# Designing a minibinder against a PIN domain-containing protein

The target is a PIN domain-containing protein from Pseudomonadota.

Target sequence: MNEGPRLIVLDTNVVLDILHFDEALTRPLRTALETGILHGAVSEATFGEWTRVLTYPVFRLSPAHQAERSATYRAWCDFFTPPAVTGVARCRDRDDQKFLDLAAGLSIPLVSKDRAVLKLRRRRHPQPLIFSPLDACAWLAGGS

Starting binder: DLEEILEQLKEFAESEEGSSSPVQMLLNQLKKFLREQAEKAAKGASEEELKKEQKEYKKQMKKFMKEHKEDFKDFLELLEQQ

Folding the sequences together gives this model.
Amino acid sequence: MNEGPRLIVLDTNVVLDILHFDEALTRPLRTALETGILHGAVSEATFGEWTRVLTYPVFRLSPAHQAERSATYRAWCDFFTPPAVTGVARCRDRDDQKFLDLAAGLSIPLVSKDRAVLKLRRRRHPQPLIFSPLDACAWLAGGS
Amino acid sequence: DLEEILEQLKEFAESEEGSSSPVQMLLNQLKKFLREQAEKAAKGASEEELKKEQKEYKKQMKKFMKEHKEDFKDFLELLEQQ
């Protein structure tokens, strides 16, 4: 019997889809986070990226809205110091490596929209397990 | 103008050079901005008000692209040629 929420690492673009762009494809993920069935796993570095991205002028978010979205995601997350790990898939985009490292260190899936990250699924038995948002929704529905 | 930039940004995002997180962020945000502009126009916002907002938004986009220049360098070159 599984006690407590399932954990997953979400890259920043997936979090934006859920909390800023309100993308229909990610709605099952949002519902799971809101109900506590799913928690986001973050480190100081990955959560820090979320809060920094919220300040980008192109998103046109007031300080109040920035704080609201930061608090919402914080409430959905558990914080971790990334465990040391070897054999982690390496991504050409250095900004994305912290998500891969965190997910691999915790032995939990990473959800990403980034083509360079998704390409790593071609590796035999990649570490971490990498989901597109669609894959993540199927994973939630199947309990697997 | 922004509609043209949207189409060019969509094409760039499909290329190898445009496959990065900042490119996706800007593409999705530009789509959102233009949708909101269309809604304002439908609710009676003046063309002068909309053009002023779009001019300011273009400045914000350019600043974002310069702050992420490694991700946008080929795209910025494309825009300069026009």

All structures and binding outcomes here are computed predictions, not laboratory measurements.

1. In the starting binder, E14 and E16 graze target R115 and K119 respectively, S19 rests on R115, and S21 hydrogen-bonds to target N13. Would E14L, E16A, S19V and S21D together mature affinity? No, predicted affinity erodes sharply. The variant has no reliable bound pose, so its contacts cannot explain the loss.

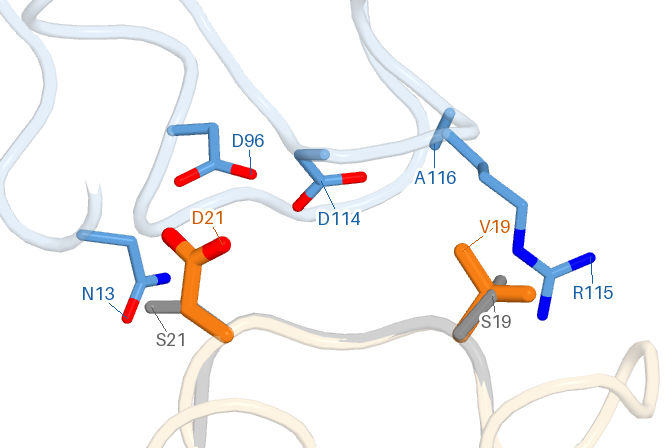
S21D and S19V, overlaid on the earlier pose near target N13, D96 and R115, with old side chains gray, new ones orange and target residues blue. The close-ups each come from a single predicted structure, whose polar contacts are dashed; the description keeps to bonds found in a majority of the models.

2. Binder S15 and S19 contact target R115, while Y57 lies against target V58 and R60, and Q60 against target P57. Do S15T, S19D, Y57F and Q60L improve or worsen binding? They worsen predicted binding greatly. Again no convincing complex forms, and no single substitution can be blamed.

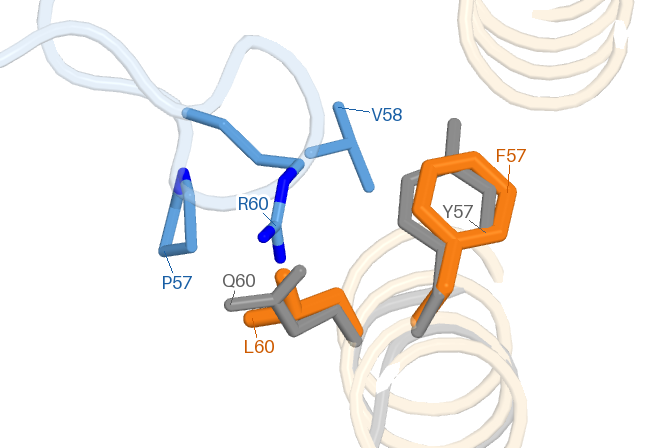
Y57F and Q60L, overlaid on the earlier pose beside target P57, V58 and R60.

3. Binder K32 lies against target H20 and F21. Is the binder worse after K32F? No, it is predicted to bind better, and becomes the running best. F32 touches the same pair, and an aromatic ring probably suits these rings better than a flexible, charged lysine. Elsewhere, binder S21 gains a backbone hydrogen bond to target D93, and Q24 settles against target N13 and K113.

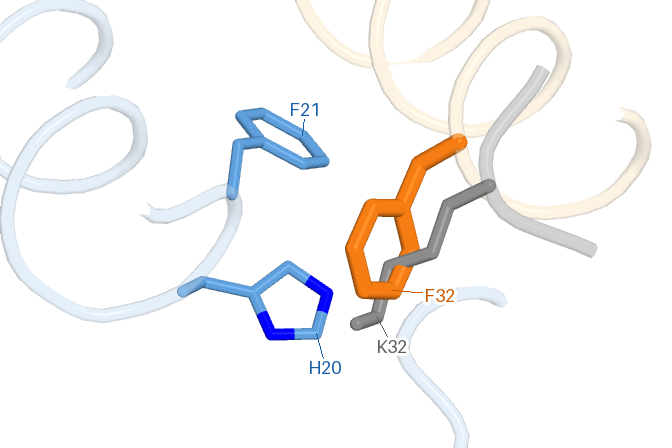
K32F beside target H20 and F21.

4. Binder Y57 covers target V58 and R60, and F64 covers target Y56 and V58. Would Y57G with F64Y count as affinity maturation? No, modelled affinity falls steeply, and the pose becomes uncertain. Glycine removes a ring and may loosen the third helix, though the hydroxyl added at position 64 could also matter.

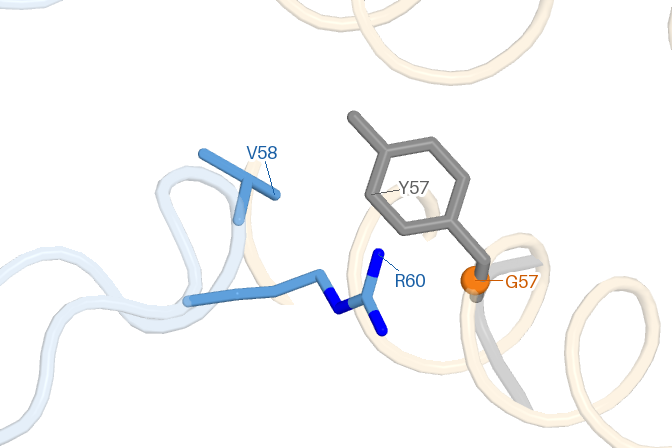
Y57G, overlaid on the earlier pose beside target V58 and R60.

5. Binder Q29 hydrogen-bonds to target H20 and the V58 backbone amid F21, V58 and F59, while binder Q60 now only brushes target P57, V58 and R60. Do Q29S and Q60L help or hurt? They improve predicted binding, and both carry forward. S29 keeps the backbone bond but loses the one to H20, L60 fits against all three neighbours, and binder R35 gains a hydrogen bond to the target F21 backbone. Leucine's nonpolar packing may explain the gain, but neither substitution is tested alone.

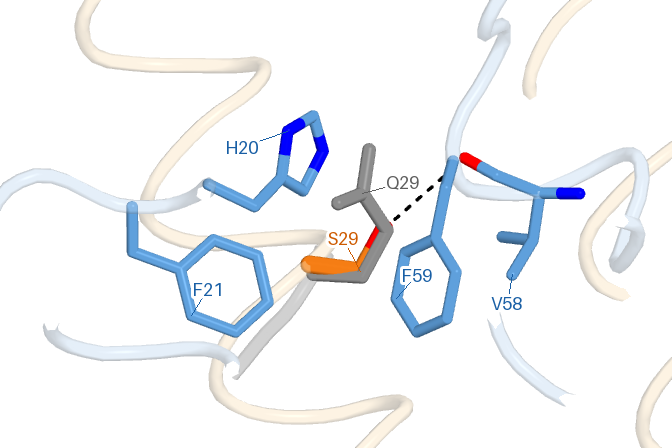
Q29S among target H20, F21, V58 and F59.

6. In the binder's first loop, S19 hydrogen-bonds to the backbone of target A116. Does S19E make a worse binder than the running best? No, predicted binding is about the same, and the substitution is not kept. E19 forms salt bridges with target R92, R115 and K119, while binder Y57 loses its packing against target V58. The cost of pulling charges away from water may offset the new bridges.

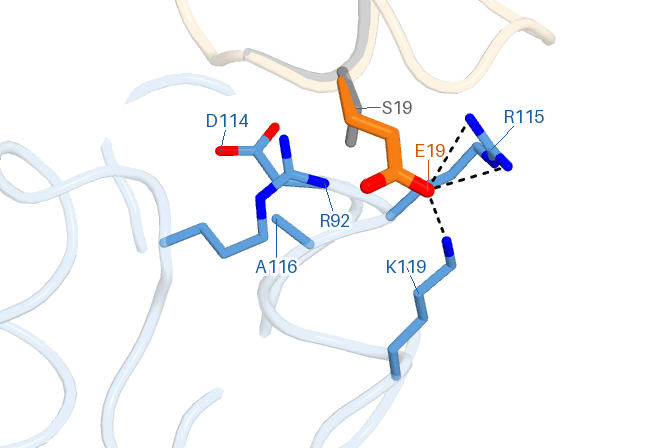
S19E near target R92, R115, A116 and K119.

7. Binder N28 and R35 contact target F21, F33 meets target R60, and L60 spans target P57, V58 and R60. Would N28K, F33I, R35K and L60N mature affinity? No, they erode predicted affinity. K28 forms salt bridges with target D17 and E23 but approaches the positive K113. I33 still meets target R60, N60 no longer does, and K35 has no lasting contact. Repulsion and the loss of R35's hydrogen bond are plausible causes.

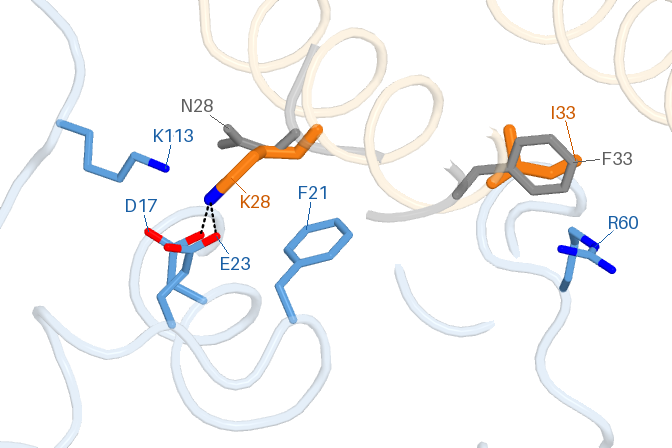
N28K and F33I with target D17, F21, E23, R60 and K113.

8. Binder E14 bonds through its backbone to target R115, N28 and F32 touch target F21, and F33 touches target R60. Can you tell whether E14L, N28F, F32N and F33D improve or worsen binding? Computed binding is far worse. Each position keeps its partner, and D33 even forms a salt bridge, but binder S21, Q24 and S29 lose contacts with target D93, N13 and F21 respectively. Given step 3, removing the F32 ring is a reasonable suspect.

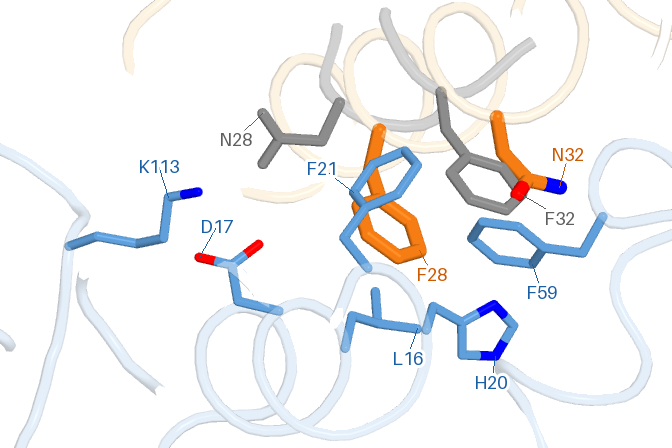
N28F and F32N near target H20, F21 and F59.

9. Binder E14 and S19 bond to target R115 and A116, S29 bonds to the target V58 backbone, and L60 covers target P57, V58 and R60. Is the binder worse after E14W, S19R, S29I and L60M? Yes, it is predicted to bind worse. W14 and I29 make packing contacts without the old hydrogen bonds, and M60 loses target V58. R19 brings positive charge close to target R115 and K119, which probably repel it.

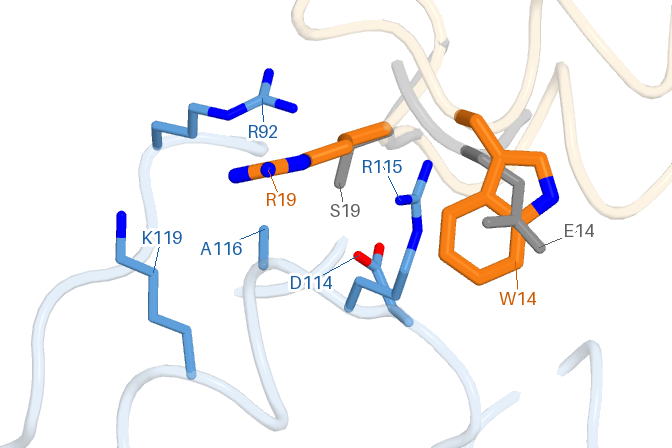
S19R and E14W near target R92, R115 and K119.

10. Binder E14 and S19 still bond to target R115 and A116, and N28 and F32 lean on target F21. Would E14H, S19L, N28H and F32Y be affinity-maturing? No, expected affinity drops a long way. H14 keeps its backbone bond, L19 rests on target R115, H28 adds hydrogen bonds to target D17 and K113, and Y32 stays on F21. Binder Q24 and S29 lose some packing, as in step 8, but the contacts hardly explain so large a drop.

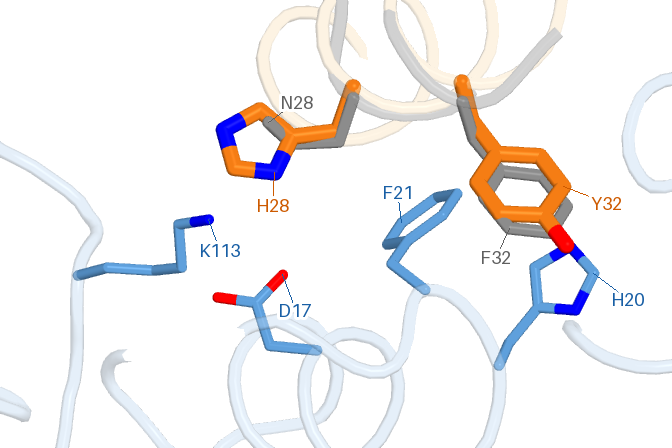
N28H and F32Y with target D17, H20, F21 and K113.

11. Binder L60, in the third helix, sits against target P57, V58 and R60. Does L60T improve or worsen binding? Neither; the prediction looks neutral, and leucine stays. T60 retains P57 and V58, suggesting that this position need not reach target R60.

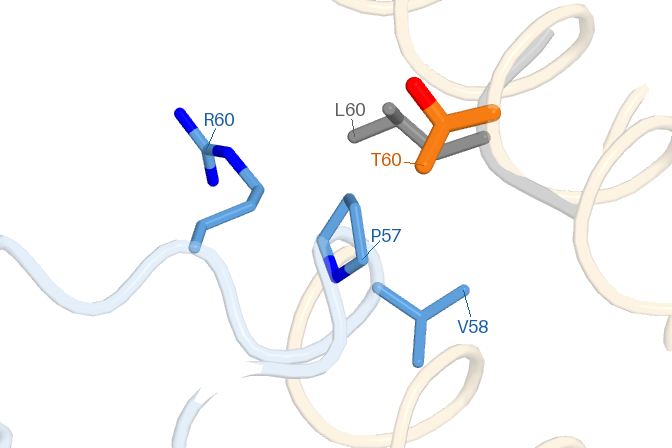
L60T beside target P57, V58 and R60.

12. Binder E16 forms salt bridges with target R92 and K119, and S19 bonds to the target A116 backbone. Is binding worse after E16P and S19E? No, it is modelled as about the same, so the running best stands. P16 has a backbone hydrogen bond to R92, while E19 bridges target R92, R115 and K119. One glutamate may be standing in for the other.

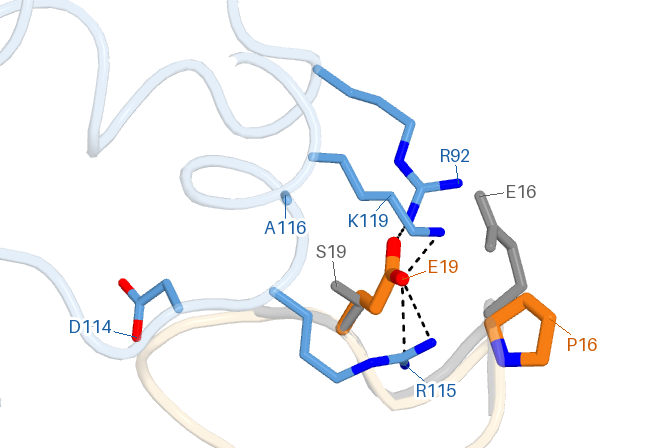
S19E and E16P near target R92, R115 and K119.

13. The backbone of binder E14 bonds to target R115, and F64 lies on target Y56 and V58. Would E14D with F64W mature affinity? No, predicted affinity declines. Both positions keep those contacts, but binder E16, S19 and S21 lose polar links to target R92, A116 and N13 respectively. The bulkier ring or the shorter acid may shift how the loop sits.

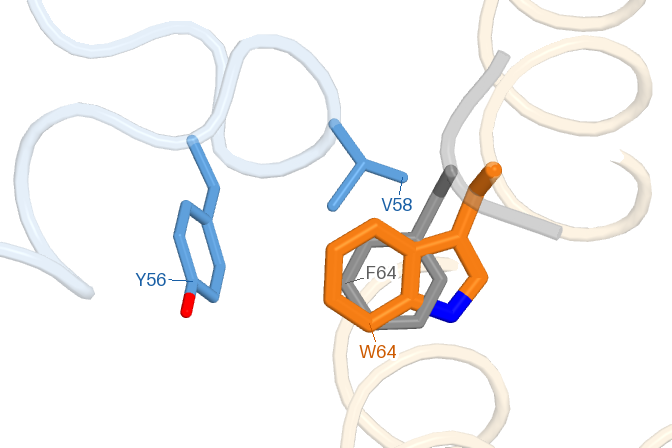
F64W against target Y56 and V58.

14. Binder S19 bonds to target A116, P22 has no stable partner, Q24 touches target N13 and K113, and S29 contacts target F21, F59 and the V58 backbone. Do S19E, P22A, Q24L and S29Q strengthen or weaken binding? They strengthen predicted binding, giving a new running best. E19 bridges target R92, R115 and K119, A22 remains unengaged, L24 keeps the old partners, and the restored Q29 regains target H20. Binder S21 and Y57 add hydrogen bonds to target D114 and V58, although binder D71 nears the like-charged target D95. Since S19E alone is neutral, the gain probably needs at least one of its companions.

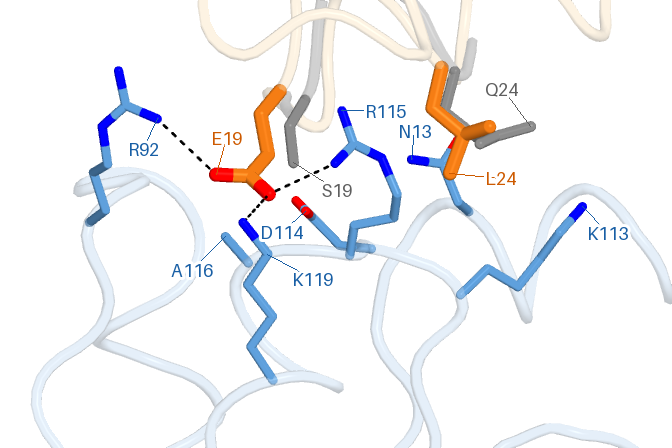
S19E and Q24L with target N13, R92, K113, R115 and K119.

15. Binder E16 now holds target R92 through a salt bridge and a backbone hydrogen bond. Does E16P leave the binder worse than the running best? No, predicted binding is much the same, and E16 stays. P16 merely grazes target R115, but binder E19 may already supply enough negative charge here.

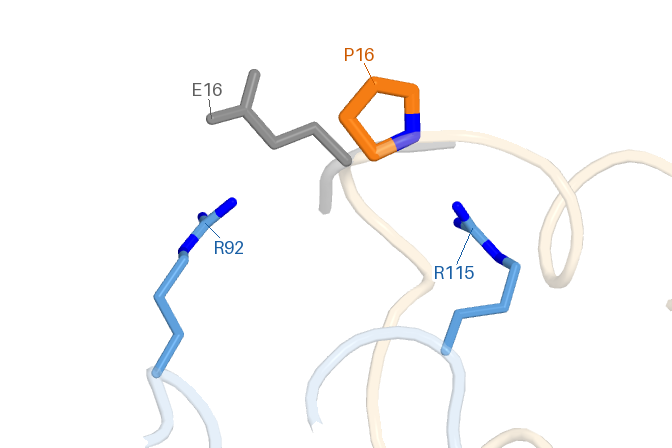
E16P near target R92 and R115.

16. The backbone of binder S15 bonds to target R115, and E19 pairs with target R92, R115 and K119. Would S15T with E19D mature affinity? No, computed affinity stays flat, and neither is kept. T15 only skims R115, while the shorter D19 keeps just the K119 salt bridge, bonds to the target A116 backbone and approaches the negative D114. The full set of bridges appears dispensable.

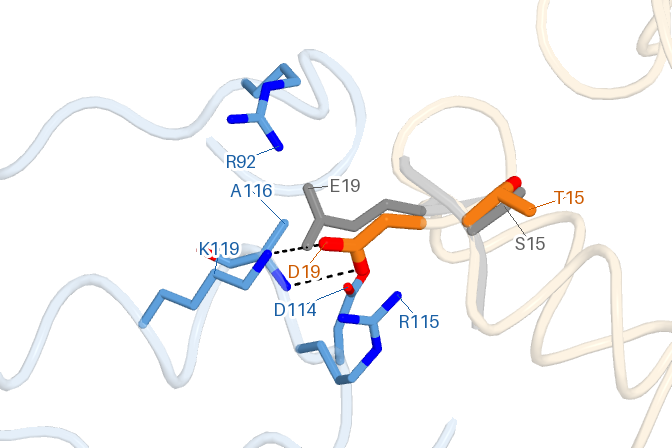
E19D and S15T near target R92, D114, R115, A116 and K119.

The best design overall comes from step 14 and is predicted to bind far better than the start. It carries S19E, P22A, Q24L, K32F and Q60L, with position 29 back at glutamine.

Final binder: DLEEILEQLKEFAESEEGESSAVLMLLNQLKFFLREQAEKAAKGASEEELKKEQKEYKKLMKKFMKEHKEDFKDFLELLEQQ

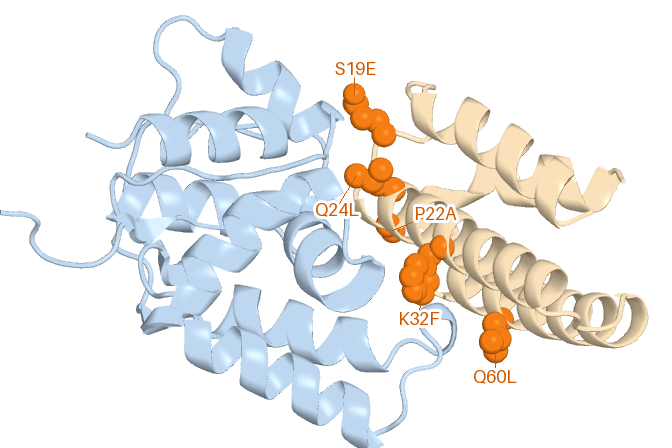
The final complex, with the target pale blue, the binder pale orange and side chains that differ from the start as orange spheres.

The predictions favor a binder that covers target H20, F21 and the stretch from Y56 to R60 with mostly aromatic and nonpolar side chains. Phenylalanine at binder position 32 has the clearest support. Binder M25, F33, Y57, L60 and F64 complete that surface, with threonine tolerated at 60, while Q29 and R35 add hydrogen bonds. Beside target N13, the favored design has binder S21 and L24. Facing target R92, R115 and K119, it uses backbone bonds from binder positions 13 to 16 and an acidic residue at 19, though extra salt bridges alone bring no predicted gain.

The warnings are less certain, because they come from combined substitutions. The predictions favor avoiding positive charge at binder positions 19 and 28, keeping F32 and the ring at 57, and not enlarging F64.